# Designing a minibinder against a Caldisphaera PadR domain

The target is a transcription regulator PadR N-terminal domain-containing protein from Caldisphaera.

Target sequence: MVSNFMKIQEDEETQLKGAKAYRESLLYLVLRILAEKPSHGYEIMKKIEEMTHGRWKPAAGTLYPLLDNMQNEGLIEIKSYEQEGVRGGKKIVYSLTFNGWLMLKDQLINKISIYTSMINYIIMGGIDAMRRQGFENESEEVCNTLKEWLNKLDLELEGYCKK

Starting minibinder: DDDEEEVADKILDTAGFLMIDLSIFADDEEEAKNIVKAISKKSKSQVDSSSISKSTKKKAVKIVDYLENVVVPKIFDQ

Modelled complex:
């Protein structure tokens, strides 16, 4: 009951943390889309919807301020202006700058770190708990299963990564 | 102090990124909802077990609830 009352009045810190998470996830998708092809805002919105199986349809009022910020930060640049249809206005086509490509690299490395952290907290934490409670055979089965999956991934990456 | 806020911030940043990343690439909306609920539960457990003040734990749990109940649904309602 008290928690429902508190939902009406969100403080500034809570709102800033939520906005940060939303913004950074959207930023990554924009970088990914522009890495494949220079695009205008509507194309970016449609590709985000496609990549997320229709789950994320960012509004223009959210996406265009993000694009402006990314341009001011030097991550993207205006490549060209294109006419959209016979009666459409000109569309700004964006592309990644060199720093935009570096940011994409950094975001991909960060995602690896985040997903590795999830493995550590969920899987290895579970193995540790089972060991502490004396379930040694069971915990080692989980540990070996994880090792087998990591070995399979490593082999796939050998053919994928060009060292 | 600053170390306490840094511990809480790391838990919250991880929770936010995981909730959004895993929910938007889930196979369907029900799977996304279950993933978000699981991450919320785990994040609250991490907060509870942390060496931080009760006041900081309360603020962190509030932010986890905001991520789960406001931020993630905002993505799907668009």
């Amino acid at each position: 009951m008290v928690s429902n009352f508190m939902k009406i009045q969100e403080d500034e810190e809570t709102q800033l943390k939520g906005a940060k998470a939303y913004r950074e996830s959207l930023l990554y998708l924009v970088l990914r889309i522009l890495a494949e092809k220079p695009s205008h805002g509507y194309e970016i919105m449609k590709k985000i919807e496609e990549m997320t199986h229709g789950r994320w349809k960012p509004a223009a009022g959210t996406l265009y301020p993000l694009l402006d910020n990314m341009q001011n930060e030097g991550l993207i640049e205006i490549k060209s202006y294109e006419q959209e249809g016979v009666r459409g206005g000109k569309k700004i086509v964006y592309s990644l700058t060199f720093n935009g490509w570096l940011m994409l690299k950094d975001q991909l490395i960060n995602k690896i770190s985040i997903y590795t952290s999830m493995i550590n907290y969920i899987i290895m934490g579970g193995i540790d708990a089972m060991r502490r409670q004396g379930f040694e055979n069971e915990s080692e089965e989980v540990c070996n299963t994880l090792k087998e999956w990591l070995n399979k991934l490593d082999l796939e990456l050998e053919g994928y990564c060009k060292k | 102090d600053d170390d306490e806020e840094e511990v809480a911030d790391k838990i919250l940043d991880t929770a936010g990124f995981l909730m959004i990343d895993l929910s938007i690439f889930a196979d369907d909306e029900e799977e996304a909802k279950n993933i978000v609920k699981a991450i919320s539960k785990k994040s609250k457990s991490q907060v509870d077990s942390s060496s931080i003040s009760k006041s900081t734990k309360k603020k962190a749990v509030k932010i986890v609830d905001y991520l789960e109940n406001v931020v993630v649904p905002k993505i799907f309602d668009q």

All structures here, and all verdicts on whether binding rises, falls or holds, are computed rather than measured.

## 1. What do tryptophans do at the binder's tail?

F76W and Q78W replace residues resting against target R55 and K57, respectively. Predicted affinity is essentially unchanged. W76 keeps the R55 contact and W78 finds no steady partner, so the extra bulk seems to add little.

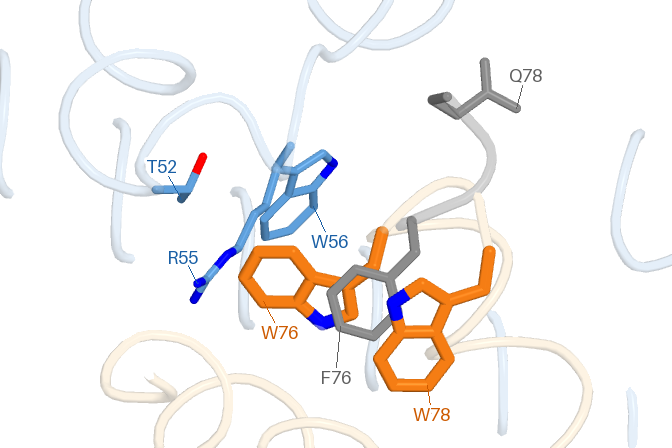
F76W and Q78W near target T52, R55 and W56, with the old binder overlaid on the new pose; old side chains are gray, new ones orange and target residues blue. The close-ups each come from a single predicted structure, whose polar contacts are dashed; the text counts only contacts that most of the models share.

## 2. Can neighbors trade side chains?

I75F and F76I swap two residues ending the binder's third helix. I75 touches target Y22 and W56, and F76 touches R55. The pair is predicted to weaken binding. The binder cannot be placed reliably, leaving the cause unclear.

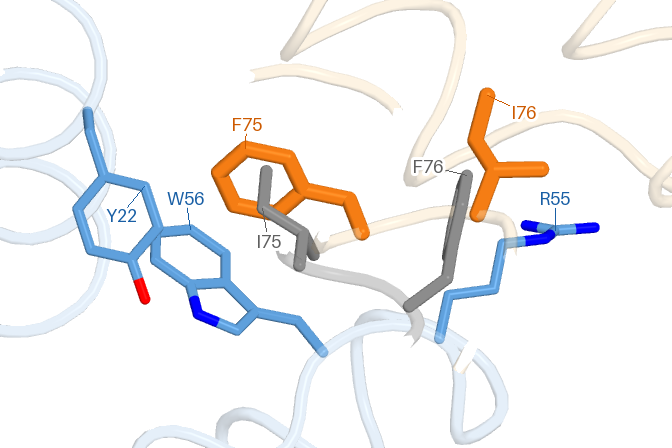
I75F and F76I near target Y22, R55 and W56.

## 3. How do threonine and histidine fare at 66 and 78?

Y66T shrinks a third-helix tyrosine lying across target E10, T14, Q15 and G18, while Q78H alters the contact with K57. Predicted affinity decreases, and the pose is uncertain. Threonine may be too short to cover the tyrosine's patch.

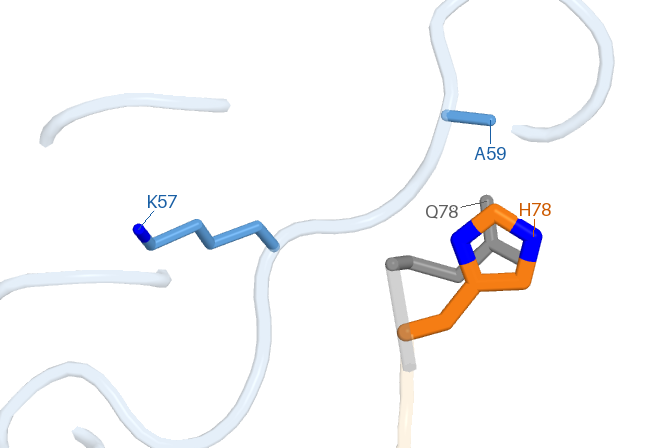
Q78H near target K57 and A59.

## 4. What about serine in the loop and arginine at 62?

A26S changes a loop residue with a backbone hydrogen bond to target R55, and K62R replaces a lysine salt-bridged to D11. The modelled interaction holds steady. S26 keeps the bond, which needs no particular side chain. R62 loses the bridge and only grazes T14, perhaps offset by new contacts elsewhere.

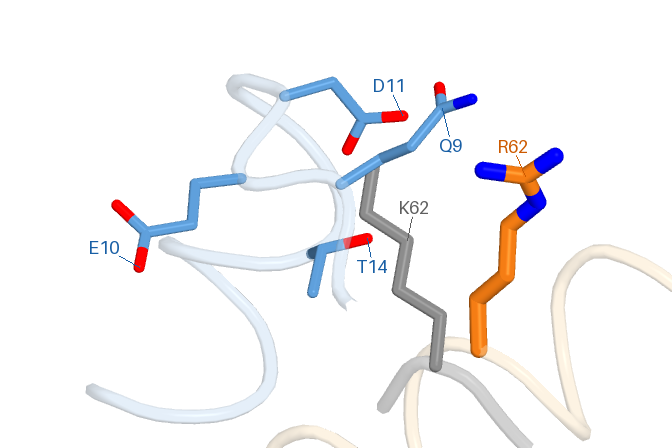
K62R near target E10, D11 and T14.

## 5. What follows from alanine at 18 and arginine at 66?

L18A trims a first-helix leucine touching target I114 and Y115, and Y66R replaces the ring over E10, T14, Q15 and G18. The design ranks about the same. A18 loses its contacts, but R66 touches T14 and forms a salt bridge with D11, which may compensate.

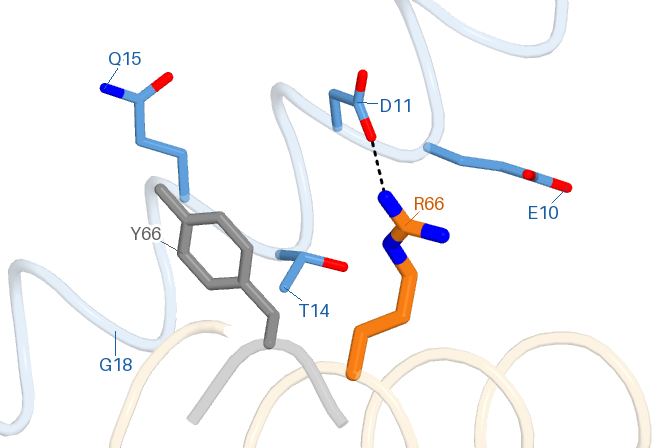
Y66R near target E10, D11, T14, Q15 and G18.

## 6. How does threonine compare with leucine at 18?

L18T shortens the side chain against target I114 and Y115, alongside N69E at a position with no steady contact. Predicted binding is preserved. T18 still reaches I114 and E69 stays unengaged, suggesting again that position 18 tolerates smaller residues.

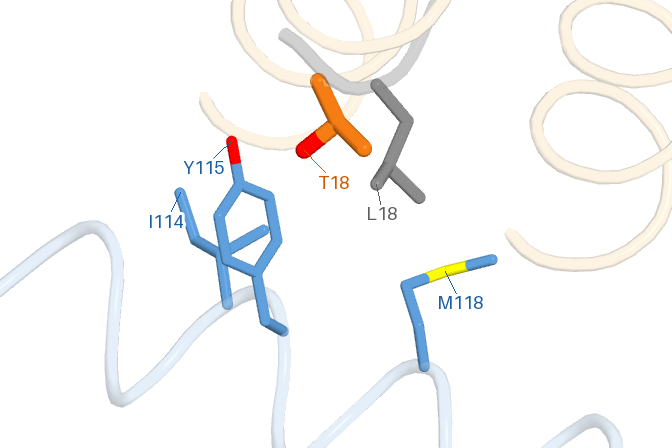
L18T near target I114, Y115 and M118.

## 7. What happens with lysine at 22 and serine at 66?

L22K puts a charge where leucine meets target Y115 and M118, and Y66S removes the ring beside T14 and G18. Predicted affinity falls sharply, with no dependable pose. Burying a charge and uncovering the tyrosine's patch could each be costly.

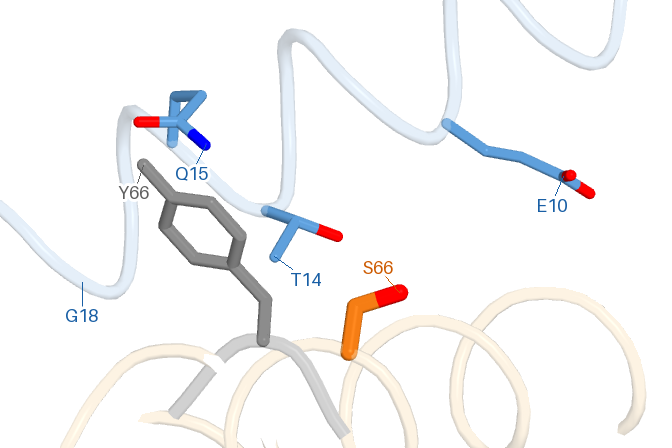
Y66S near target E10, T14, Q15 and G18.

## 8. And arginine at 18 with phenylalanine at 59?

L18R changes the leucine against target I114 and Y115, while K59F replaces a third-helix lysine paired with E13. The modelled interaction gets much weaker, and the binder's placement is uncertain. Phenylalanine cannot form that salt bridge, and arginine probably suits the nonpolar patch poorly.

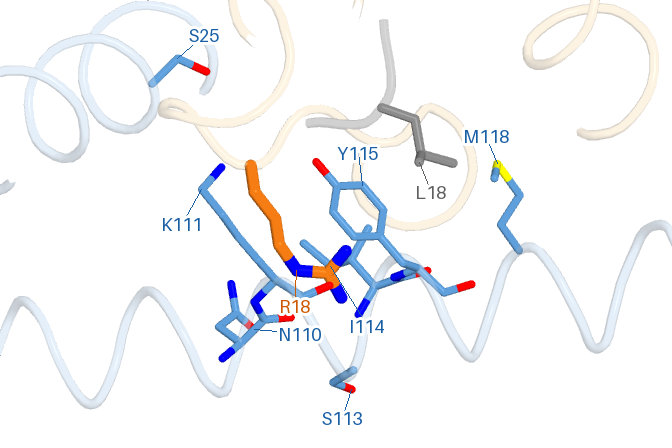
L18R, overlaid on the earlier pose, near target K111, I114, Y115 and M118.

## 9. What if one hydrophobic residue grows and another shrinks?

L22F enlarges the residue against target Y115 and M118, and I63V trims one touching T14 and K17. Predicted affinity increases greatly, making this the new baseline. V63 keeps its partners, F22 only brushes M118, and binder D21 gains packing against target Y115. These modest shifts do not explain so large a gain.

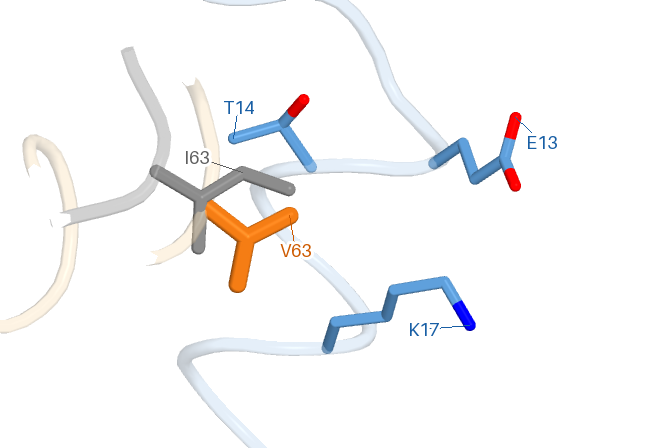
I63V near target E13, T14 and K17.

## 10. How does histidine sit at position 20?

I20H replaces a first-helix isoleucine nestled against target A21, S25 and W56. K62R accompanies it, changing a lysine now paired with E10 and D11. The design ranks far worse. H20 adds a Y22 contact and a hydrogen bond to S25, and R62 keeps its salt bridges. However, binder I75 and F76 lose target Y22 and R55, so the polar ring may displace the neighboring helix.

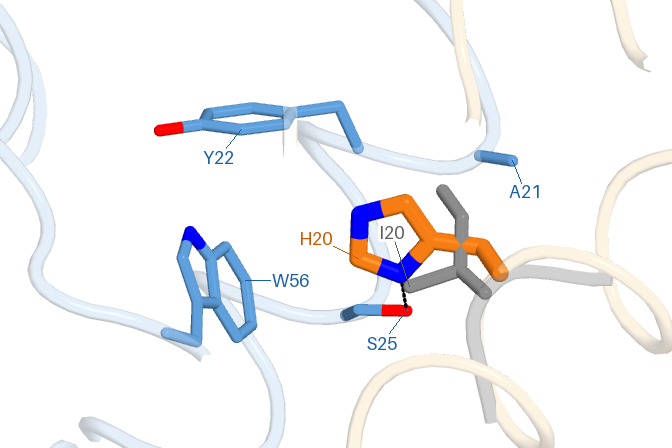
I20H near target A21, Y22, S25 and W56.

## 11. What do two more aromatics do on the first helix?

L18F changes the leucine now touching target I114, Y115 and M118, and S23Y replaces a serine grazing R55. Predicted affinity is lower. F18 keeps the same partners and Y23 gains a backbone hydrogen bond to R55, so the contacts offer no explanation.

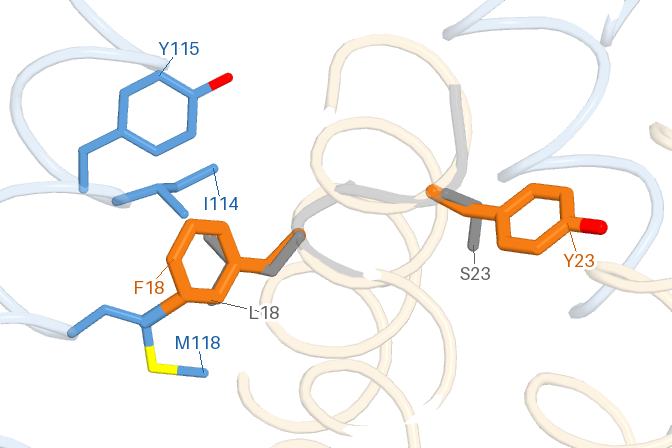
L18F and S23Y, with target I114, Y115 and M118.

## 12. How do four mutations act together?

I20V shortens the residue against target A21, S25 and W56, and F22L restores leucine near M118. F76W changes the R55 contact, while Q78M replaces a glutamine loosely touching Y22 and the loop around K57. Together they are predicted to weaken binding greatly. W76 keeps R55 and M78 meets Y22, but V20 reaches only A21 and L22 has no steady partner. Thinner first-helix packing is a plausible cause.

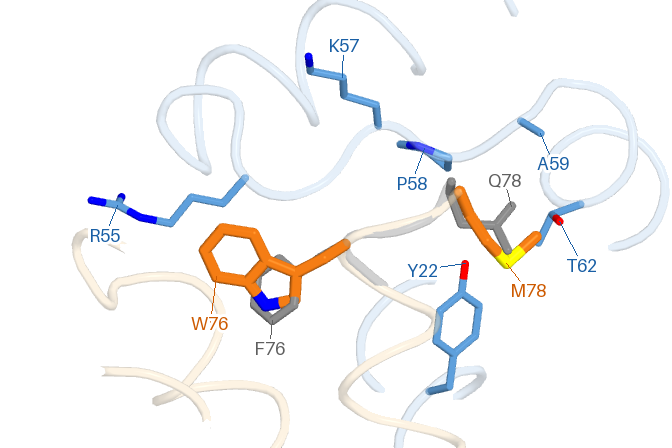
Q78M and F76W near target Y22, R55 and K57.

## 13. What about methionine at 24 and phenylalanine at 66?

I24M alters a first-helix residue against target T52 and W56, and Y66F removes the hydroxyl from the ring over E10, T14, Q15 and G18. The modelled interaction gets weaker. Both keep their partners, and M24 adds L29. Methionine's flexibility or the missing hydroxyl could matter, but the contacts do not settle it.

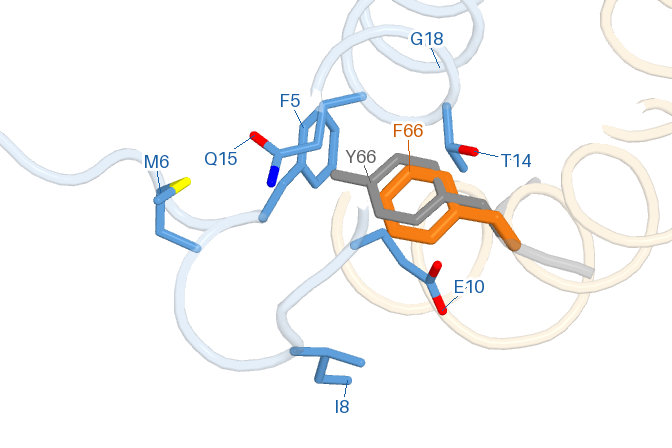
Y66F near target E10, T14, Q15 and G18.

## 14. What do aspartate at 14 and tyrosine at 74 bring?

T14D changes a first-helix residue touching target I114, and K74Y replaces a third-helix lysine with no steady contact. The pair is predicted to strengthen binding and becomes the baseline. D14 still meets I114, while Y74 settles against target F5 and Y22. This new aromatic packing probably helps, though the mutations are not tested separately.

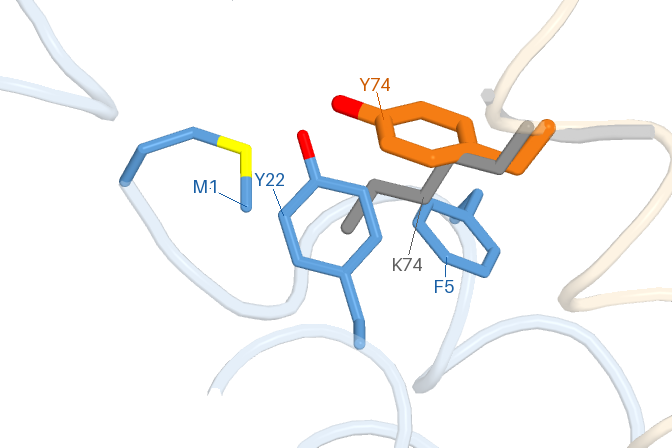
K74Y near target M1, F5 and Y22.

## 15. How does valine at 24 pair with arginine at 62?

I24V trims the residue against target T52 and W56, and K62R replaces a lysine touching E10 and salt-bridged to D11. Predicted affinity is higher, and both mutations carry forward. V24 keeps its partners and adds a backbone hydrogen bond to R55, while R62 bridges to E10. The smaller valine may let the backbone sit closer.

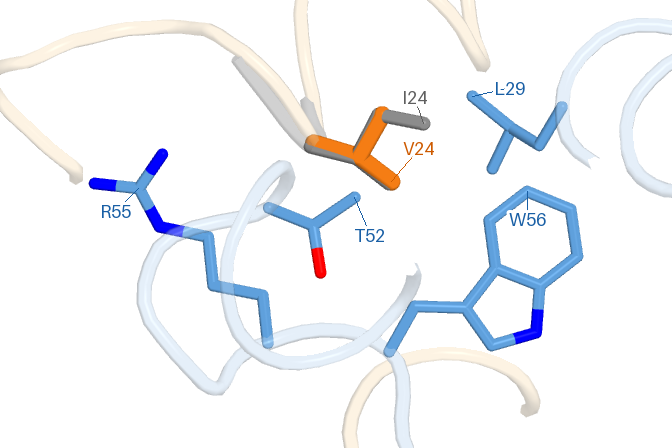
I24V near target L29, T52, R55 and W56.

## 16. What happens when the second and third helices both change?

On the second helix, I39A shrinks a residue touching target M118, and S43Y enlarges one with no steady contact. On the third, R62K restores lysine near E10, and L67H replaces a leucine skimming G18 and A21. The design ranks better and becomes the baseline. A39 keeps M118, K62 pairs with D11, Y43 grazes I114, and H67 lightly touches K17, G18 and A21. Binder S23 also gains a backbone bond to target R55, so the benefit may come from an overall adjustment in fit.

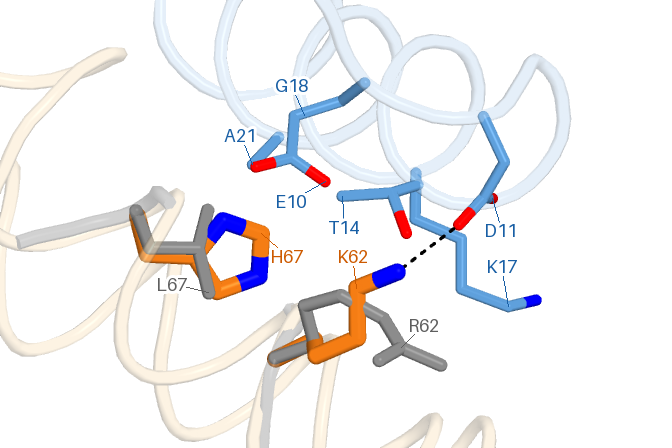
R62K and L67H near target E10, D11, K17, G18 and A21.

## 17. How does arginine at 66 fare with glutamate at 26?

A26E changes the loop residue bonded to target R55, and Y66R replaces a ring whose partners now include F5. Predicted affinity drops steeply, and no reliable pose emerges. Y66R was tolerated in step 5, so either glutamate disturbs the loop or the tyrosine matters more in this baseline.

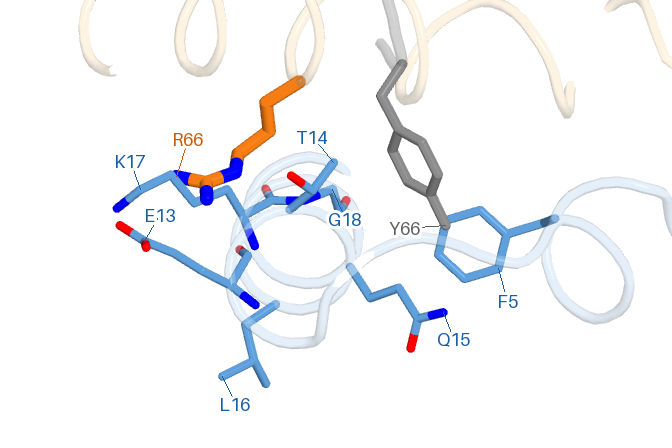
Y66R, overlaid on the earlier pose, near target F5, T14, Q15 and G18.

## 18. What about glycine at 26 and leucine at 29?

A26G and E29L alter two residues holding target R55, through a backbone hydrogen bond and a second-helix salt bridge, respectively. The modelled interaction becomes far weaker, with an uncertain pose. Leucine cannot pair with the charge, and glycine may loosen the loop.

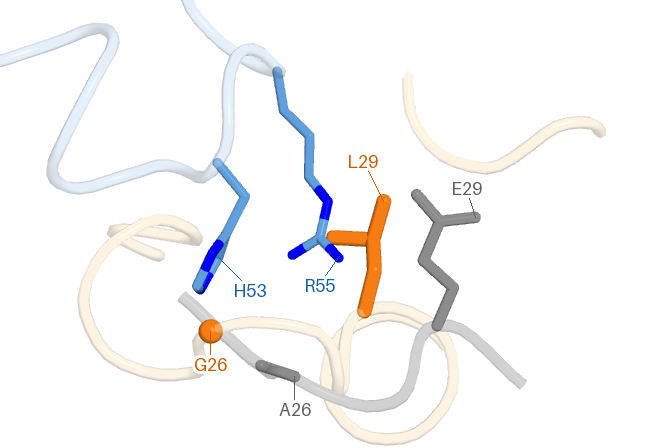
A26G and E29L, overlaid on the earlier pose, near target H53 and R55.

## What this target wants

The best design comes from step 16. It carries T14D, L22F, I24V, I39A, S43Y, I63V, L67H and K74Y, and ranks far better than the start, with a confidently predicted interface.

Final sequence: DDDEEEVADKILDDAGFLMIDFSVFADDEEEAKNIVKAASKKYKSQVDSSSISKSTKKKAVKVVDYHENVVVPYIFDQ

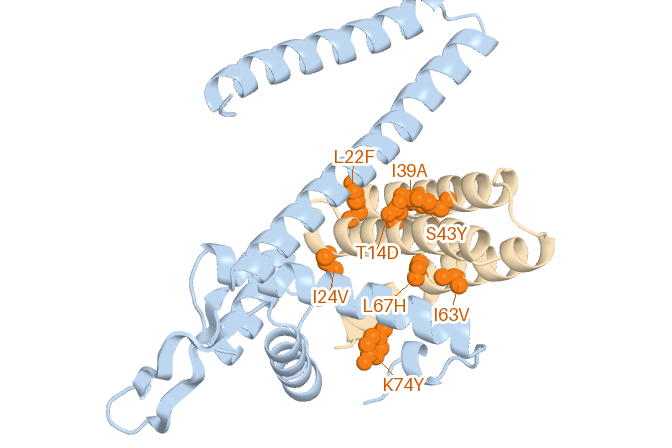
The final complex, with the target pale blue, the binder pale orange and side chains that differ from the start as orange spheres.

The predictions favor a largely nonpolar first-helix face: binder L18 and F22 against target Y115 and its neighbors, I20 against A21, S25 and W56, and V24 against T52 and W56. On the third helix, they favor a compact V63, tyrosines at 66 and 74 flanking target F5, and I75 against Y22 and W56.

Complementary charges surround this packing. Binder D9, D13 and D21 pair with target K17, K20 and K111, while binder K59 and K62 pair with E13 and D11. Target R55 is held by binder E29 and the backbone of residues 23, 24 and 26.

Most mutations were tested in combination, so the cautions are tentative. The predictions argue against positive charges at 18 or 22, histidine or valine at 20, small polar residues at 66, glycine or glutamate at 26, and giving up the salt bridges at 29 and 59.